# Designing a nanobody against a helical, charge-edged surface of a luciferase-like monooxygenase

The target is a luciferase-like monooxygenase from Mycobacteriaceae, possibly one domain of it; the binder is a nanobody. The site is mostly helical. Small and greasy residues (Ala57, Val59, Ala60, Leu63) lie close to Arg64 and Arg65, with Glu73 and Glu84 also in reach. A binder must therefore cover a hydrophobic patch while matching positive and negative charges a short distance apart. Every structure and outcome here is computed by a structure prediction model; no assay has tested any of them.

Target sequence: MTFLTVNASVAETTEEAQALLLPQLQMMGRLRTGQPLGALDLVEDAEATTMTPQAQAVVASGLRRAVVGSPTEAAEQVRALAEEFDVDEVMINPVGSARRGAEPATATARDTTLELLAKELF

Starting binder sequence: QVQLQESGGGLVQAGGSLRLSCAASGSGVKFRVAGWYRQAPGKQREFVAISKLSVTLLAGSVKGRFTISRDNAKNTVYLQMNSLEPEDTAVYYCNVDLRRDDYWGQGTQVTVSA

A model of the two together, with the target as the first chain:
Amino acid sequence: MTFLTVNASVAETTEEAQALLLPQLQMMGRLRTGQPLGALDLVEDAEATTMTPQAQAVVASGLRRAVVGSPTEAAEQVRALAEEFDVDEVMINPVGSARRGAEPATATARDTTLELLAKELF
Amino acid sequence: QVQLQESGGGLVQAGGSLRLSCAASGSGVKFRVAGWYRQAPGKQREFVAISKLSVTLLAGSVKGRFTISRDNAKNTVYLQMNSLEPEDTAVYYCNVDLRRDDYWGQGTQVTVSA
């Protein structure tokens, strides 16, 4: 049995899925360029952040590699990845962050990603 | 082996438009992710637009002015650039991601005069 692991951000719209993904991409940018790591940013804070060109290149690479979009778009991407890599399974790592004021008792973006993808794939 | 060929660059006046094309050769190559990047003199390469199947993502600086599209039958990616500004002057590179390997074109020059 073979599998591929992918980071994913799924939301009702492509724009929201992309926004929710940005904080994780910036955290990877900091990691890959030797900058201090902190807690995962909120979407609003990530949108206000200016990154170095080197870190921005890492962000762009991560954006190319992640599954990002609405449920239908994300499911298309997952199926295309399984075909491209000829794997039996694709393991989903939900990495979406939160907006300011979201319910603190849940990782709603990550839970939504898993729930919506499961409905589209099964 | 994948080879990418950009075309459509040139000199244009501010406010004008250009359409860039990037043809992937290698017969039967299908790519899930393609994009456009640019590098101005003395600066580092920066993201402009990414197409992921039915999803498109744009850099904030070009949102509303540039559109990325693709023709999968021709393995070609397009960048429609409208309302061009002198700050858009750069070498534009296309990129495809195949099996998590990046392939880059040689670039096409876009020059926007005031």

Binder numbering is sequential along the chain, not a standard antibody scheme. In the starting model, CDR2 covers the greasy patch, while CDR1 and CDR3 handle much of the charge.

## L53Y, V55K, D97Y and R99L

This variant changes two CDR2 and two CDR3 residues of the starting design, and it ranks far worse, so the start remains the current lead. In the lead, the binder's Leu53 packs against target Glu76 and Gln77, and Val55 against Glu73. Arg99 lies along target Glu84 and Phe85, hydrogen bonding to Glu84 through both side chain and backbone, while Asp97 makes only slight contact with Arg64 and Arg65. The variant has no reliable modelled pose. Losing the positive charge of Arg99 beside Glu84 may contribute, but the four substitutions cannot be separated.

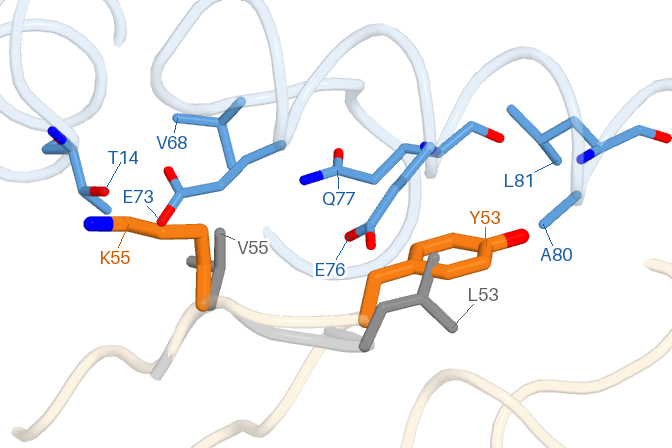
Close-up of L53Y and V55K, with the variant laid onto the earlier design's pose, old side chains gray, new ones orange and target residues, including Glu73, Glu76 and Gln77, blue. Only one of the repeated predictions is pictured each time, with dashes for its possible hydrogen bonds; the description keeps to bonds found in a majority of the models.

## R32K

This single CDR1 substitution is favored by the calculation and becomes the current lead. Arg32 of the binder packs on target Ala80 and Leu81 and forms a salt bridge with Glu84. Lys32 keeps the positive charge but is modelled only against Ala80, where the binder's Leu53 now also packs. On contacts alone this looks like a loss, so they do not explain the gain.

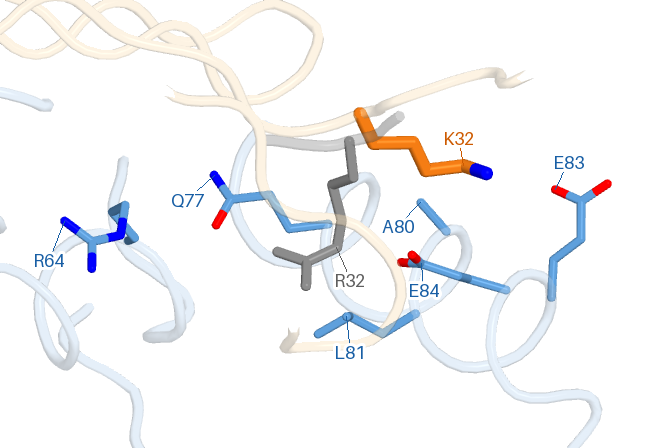
Close-up of R32K with target residues including Ala80, Leu81 and Glu84.

## T56I

Replacing this CDR2 threonine with isoleucine makes the modelled interaction weaker, and the lead stays as it was. Both side chains merely graze target Thr14. The differences arise elsewhere: binder Lys52 no longer packs on Arg64, Leu53 leaves Ala80, and Arg100 loses its side-chain hydrogen bond to the backbone of Thr5 and sits near the like-charged Arg65. Since residue 56 itself makes so little contact, the direct cause remains unclear.

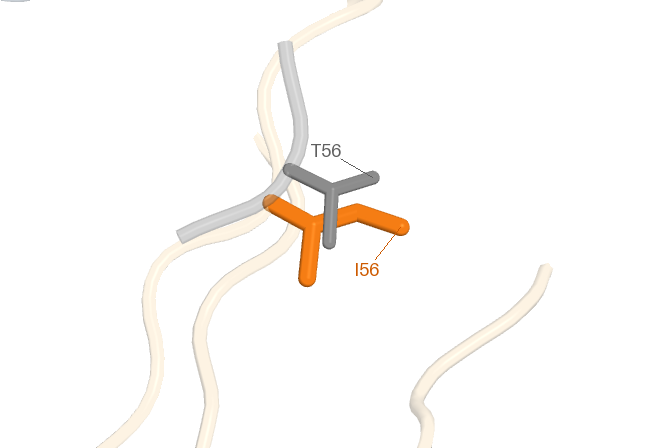
Close-up of T56I, where no target residue is close enough to be drawn.

## L58T and N95K

With one change in CDR2 and one in CDR3, this variant ranks worse and is not carried forward. In the lead, the backbone of the binder's Leu58 hydrogen bonds to target Gln18, and Asn95 packs on Arg64. Thr58 has no lasting contact, and Lys95 places a second positive charge near Arg64. The pose shifts: Ser54 gains a hydrogen bond to Glu73, but Tyr37 loses its hydrogen bond to Arg64. Repulsion between Lys95 and Arg64 is a plausible cost, though L58T could also contribute.

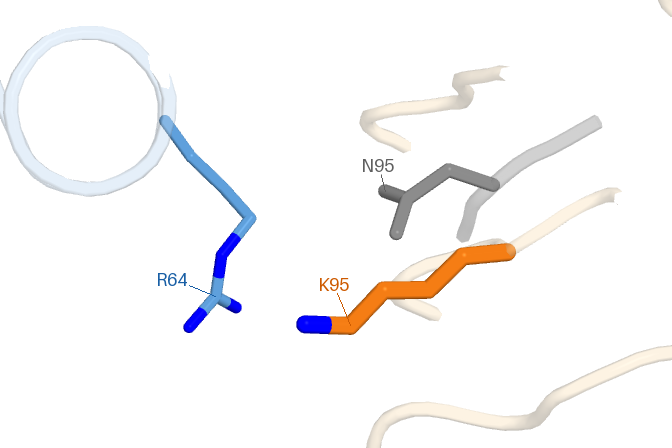
Close-up of N95K with target residue Arg64.

## T56I, R100I, D101Y and D102E

Here T56I returns alongside three CDR3 substitutions, and the predicted effect of the set is positive; it becomes the current lead. The binder's Arg100 had packed on target Leu4, Arg65 and Phe85, with hydrogen bonds to Thr5 and Arg65. Ile100 instead packs on Glu84 and Phe85. Glu102 keeps the salt bridge to Arg64 that Asp102 made, Tyr101 finds no lasting contact, and the backbone of Ile56 now hydrogen bonds to Gln18. As the pose shifts, Lys32 regains a salt bridge with Glu84. Taking a positive charge away from Arg65 may help, but the set does not reveal which substitution matters.

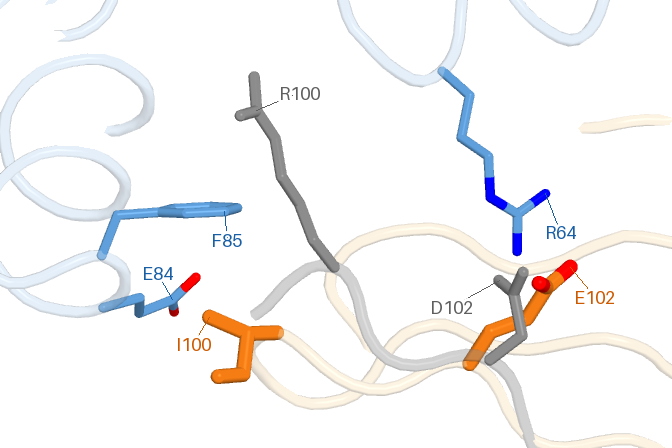
Close-up of R100I and D102E with target residues Arg64, Glu84 and Phe85, the old binder laid onto the new pose.

## V33T, L57I, D97V and I100L

Spread over all three CDRs, these four substitutions together rank worse, leaving the lead unchanged. Thr33 still packs on target Arg64, as Val33 did. Ile57 trades Leu57's contact with Ala60 for one with Gln18 while staying on Leu63, and Leu100 keeps Phe85 but not Glu84. Asp97 had formed a salt bridge with Arg64; Val97 can only pack there. Lys32 also loses its salt bridge with Glu84. The missing negative charge at 97 is a likely part of the cost, even though Tyr37 regains a hydrogen bond to Arg64.

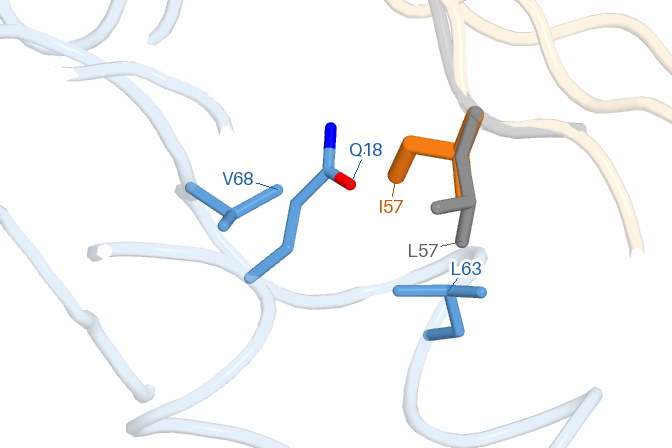
Close-up of L57I with target residues Gln18, Leu63 and Val68, the old binder laid onto the new pose.

## S54D and I100V

This pair, one in CDR2 and one in CDR3, is disfavored by the calculation, and the lead stands. The binder's Ser54 hydrogen bonds to target Thr14 and Glu73; Asp54 loses both bonds and sits near Glu73 with the same negative charge. Val100 keeps Ile100's packing on Glu84 and Phe85 and adds a backbone hydrogen bond to Glu84. Charge repulsion at 54 is the likelier problem, though the two substitutions are not tested apart.

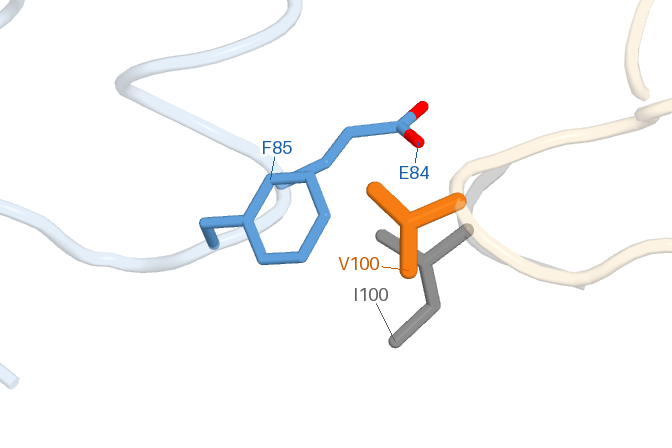
Close-up of I100V with target residues Glu84 and Phe85.

## K52N, L53G, S54G and L58Y

These four CDR2 substitutions make the modelled interface deteriorate sharply, and none is kept. In the lead, the side chain of the binder's Lys52 hydrogen bonds to the backbone of target Leu63, Arg64 and Ala66. Leu53 packs on Glu73 and Gln77, Ser54 hydrogen bonds to Thr14 and Glu73, and Leu58 only brushes Gln56. No dependable pose emerges for the variant. Asparagine is shorter than lysine and may not reach the same backbone groups, but the blame could be shared.

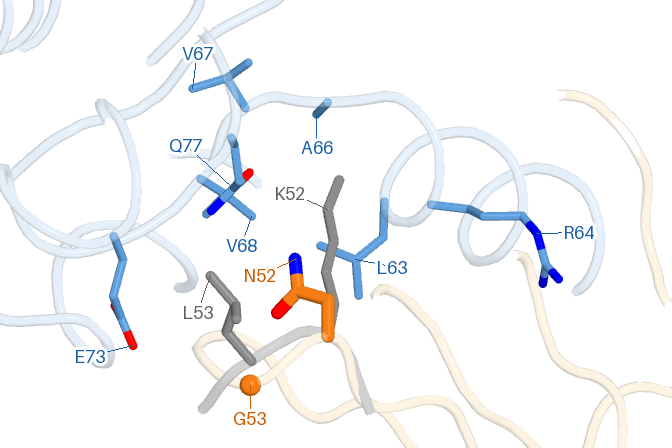
Close-up of K52N and L53G with target residues including Leu63, Arg64, Ala66, Glu73 and Gln77, the variant laid onto the earlier design's pose.

## K52I and I56W

Changing these two CDR2 residues gives a far worse ranking, so the lead is retained. Lys52 again has its three backbone partners to lose, and Ile56 contributes a backbone hydrogen bond to target Gln18. The model cannot place the variant with confidence. An isoleucine side chain cannot hydrogen bond at all, which may account for much of the drop, although the bulky Trp56 is a second suspect.

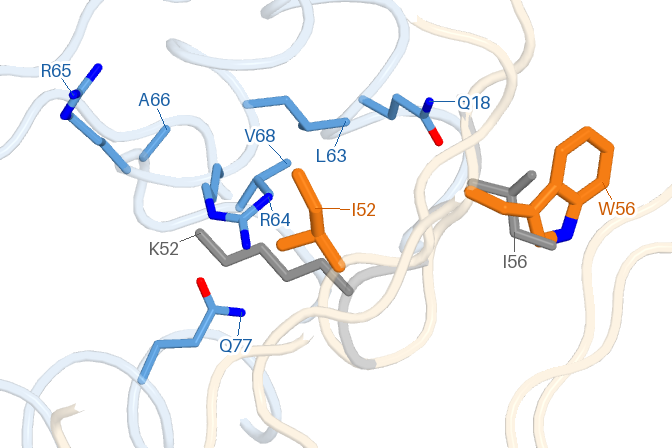
Close-up of K52I and I56W with target residues including Gln18, Leu63, Arg64 and Ala66, the variant laid onto the earlier design's pose.

## S54I, I56L, A59V and R99N

Three CDR2 substitutions and one in CDR3 leave the modelled interaction much weaker, and the lead does not change. Ser54 brings hydrogen bonds to target Thr14 and Glu73, the backbone of Ile56 bonds to Gln18, and Arg99 packs on Glu84; Ala59 is only marginally in contact with Gln56. The variant's own contacts cannot be read, for want of a trustworthy pose. Ile54 has no polar group to replace the serine hydroxyl, a probable but unisolated cost.

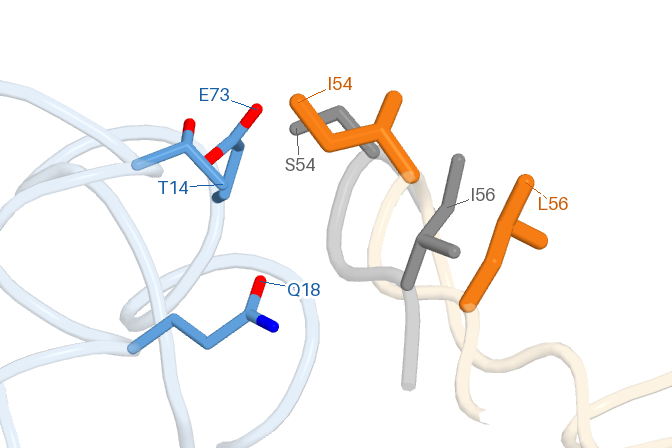
Close-up of S54I and I56L with target residues Thr14, Gln18 and Glu73.

## V33I and I56F

One substitution in CDR1 and one in CDR2 produce a strongly negative predicted effect, and the variant is dropped. Val33 of the binder packs on target Arg64, and the backbone of Ile56 hydrogen bonds to Gln18. Both new side chains are hydrophobic but larger. Crowding is a reasonable guess, yet without a confident model it stays a guess.

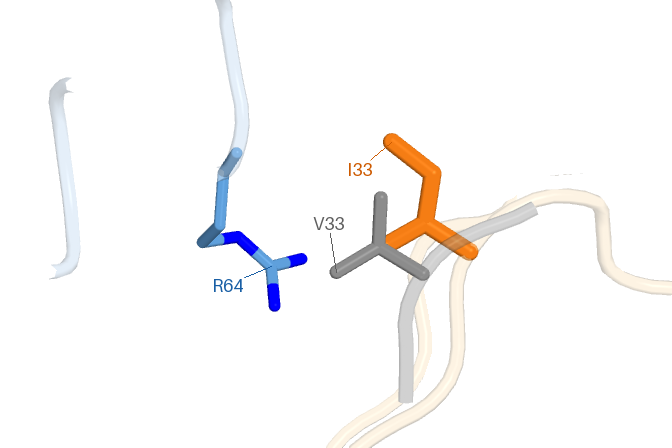
Close-up of V33I with target residue Arg64.

## V33E, L53R, S54L and L57S

This variant, with one CDR1 and three CDR2 substitutions, ranks far worse; the lead carries on. Val33 packs on target Arg64, Leu53 on Glu73 and Gln77, and Leu57 on Ala60 and Leu63, while Ser54 hydrogen bonds to Thr14 and Glu73. New acidic and basic groups near Arg64 and Glu73 might look complementary, but the prediction finds no secure arrangement. Serine at 57 offers little greasy surface to Ala60 and Leu63, which may be one cause among several.

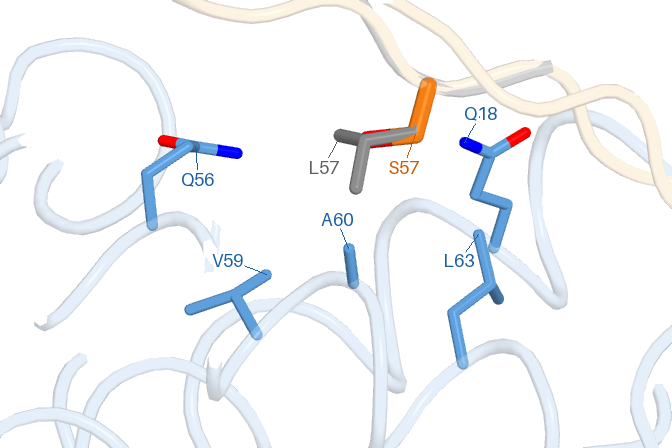
Close-up of L57S with target residues including Val59, Ala60 and Leu63, the variant laid onto the earlier design's pose.

## L57H and N95Y

Together these CDR2 and CDR3 substitutions are heavily disfavored by the calculation, and the lead remains. Leu57 of the binder covers target Ala60 and Leu63, and Asn95 hydrogen bonds to Arg64. No pose can be trusted for the pair. Histidine is more polar than leucine and probably suits the greasy patch less well, but N95Y may matter too.

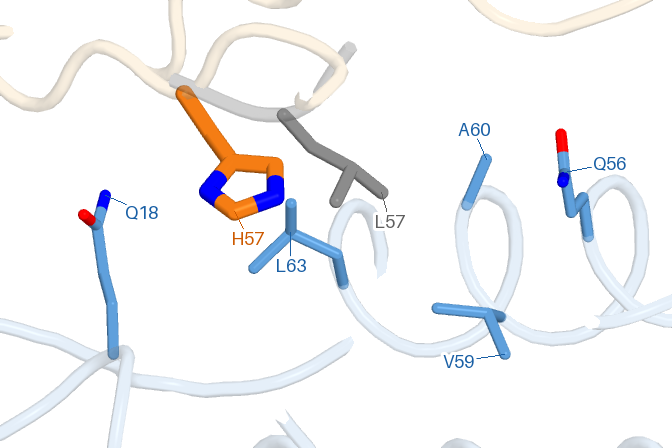
Close-up of L57H with target residues including Val59, Ala60 and Leu63.

## L57Y

Tested alone, this CDR2 substitution ranks worse, and Leu57 stays. Tyr57 packs on target Val59 and Ala60, giving up Leu63. Binder Ile50 gains contact with Ala60, but Ser54 loses its hydrogen bond to Thr14. The larger, partly polar tyrosine seems to fit the patch less well than leucine, and here the effect belongs to a single substitution.

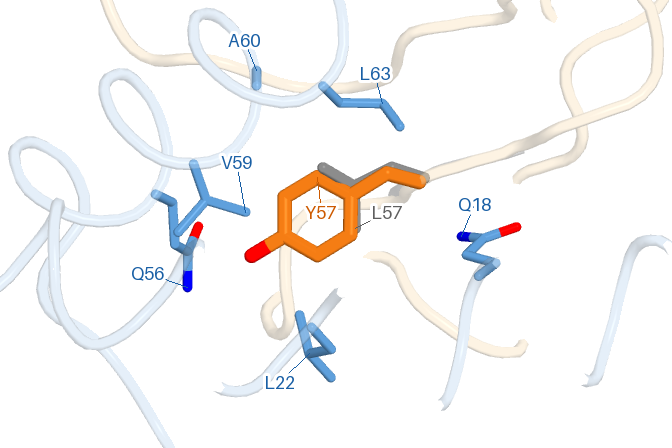
Close-up of L57Y with target residues including Val59, Ala60 and Leu63.

## V33L, S54L, V55I and L57F

One CDR1 and three CDR2 residues all become larger here, and the predicted interface suffers badly; the lead is kept. Val55 of the binder packs on target Thr14, Gln18, Leu63 and Val68, next to the contacts already described for Val33, Ser54 and Leu57. The variant settles into no convincing pose. Added bulk across a close-packed surface is a plausible reason, with no way to single out a culprit.

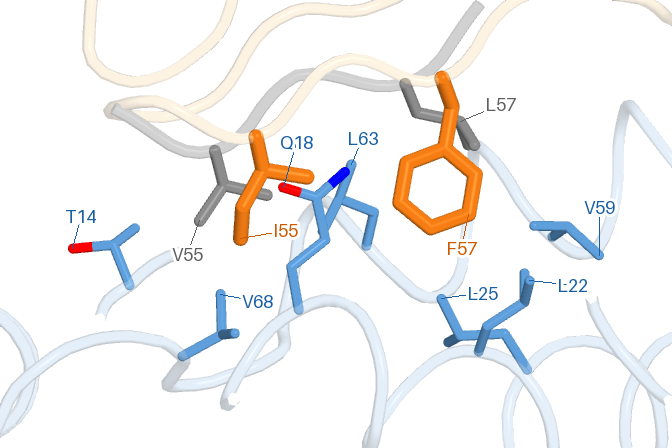
Close-up of V55I and L57F with target residues including Thr14, Gln18, Leu63 and Val68.

## S54T, I56F, D97G and R99K

Two CDR2 and two CDR3 substitutions combine to rank far worse, so the lead is unchanged. S54T keeps a hydroxyl and R99K a positive charge, but D97G removes the acid that forms a salt bridge with target Arg64. The modelled pose is again unreliable. That lost charge pairing is a likely contributor, while I56F and the milder substitutions cannot be cleared.

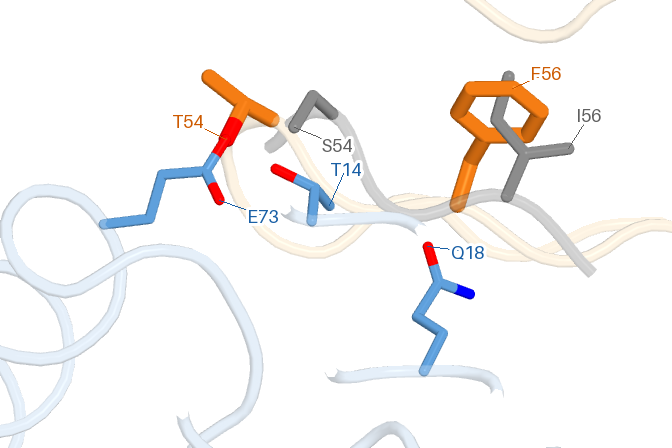
Close-up of S54T and I56F with target residues Thr14, Gln18 and Glu73.

## K30P and L53D

This variant, with one CDR1 and one CDR2 substitution, ranks better and becomes the current lead. Neither Lys30 nor Pro30 makes lasting contact with the target. Leu53 packs on target Glu73 and Gln77; Asp53 still packs on Glu73 and now hydrogen bonds to Gln77, while Lys52 also gains packing on Val68. A polar side chain may suit Gln77 better than leucine, although an acid near Glu73 would ordinarily be a concern. How much K30P contributes is unknown.

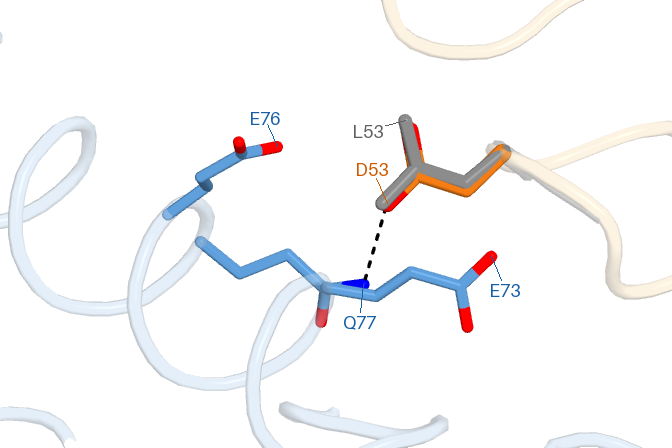
Close-up of L53D with target residues Glu73, Glu76 and Gln77.

## The best design

The K30P and L53D variant is the overall best. It ranks far better than the start, and its predicted interface is held with moderate confidence.

Final binder sequence: QVQLQESGGGLVQAGGSLRLSCAASGSGVPFKVAGWYRQAPGKQREFVAISKDSVILLAGSVKGRFTISRDNAKNTVYLQMNSLEPEDTAVYYCNVDLRIYEYWGQGTQVTVSA

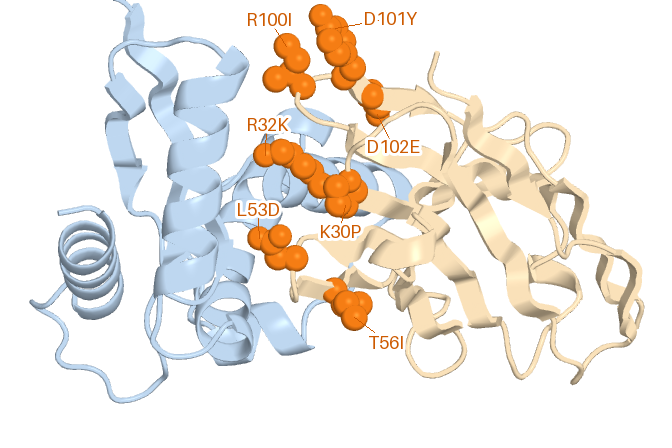
The whole final complex, with the target pale blue, the binder pale orange and the side chains that differ from the start shown as orange spheres.

## What this target wants from a binder

The predictions favor a greasy CDR2 center flanked by well-placed polar and charged groups. At 57, leucine suits target Ala60 and Leu63: tyrosine alone ranks worse, and isoleucine, histidine, serine and phenylalanine all appear in losing sets. Val55 fills the neighboring surface, and neither lysine nor isoleucine appears there in a successful variant.

Lys52 looks important for its reach to the target backbone at Leu63, Arg64 and Ala66; both sets that replace it fail badly. A small polar serine is the best residue seen at 54, and aspartate there risks repulsion from Glu73. Position 53 is less simple, since aspartate appears in a winning pair despite the same neighbor.

Around target Arg64, the predictions favor acids at 97 and 102 and asparagine at 95, where added lysine is a poor match. Near Glu84, they favor lysine at 32, the one gain isolated to a single substitution, and arginine at 99. Ile100 adds greasy contact with Phe85.

What to avoid is extra positive charge beside Arg64, polar replacements at 57, and added bulk at 33 or 56. Except for the single substitutions, these lessons come from combined changes and remain inferences. T56I is a useful caution: it ranks worse alone, yet belongs to a set that ranks better, so a substitution's predicted value depends on its surroundings.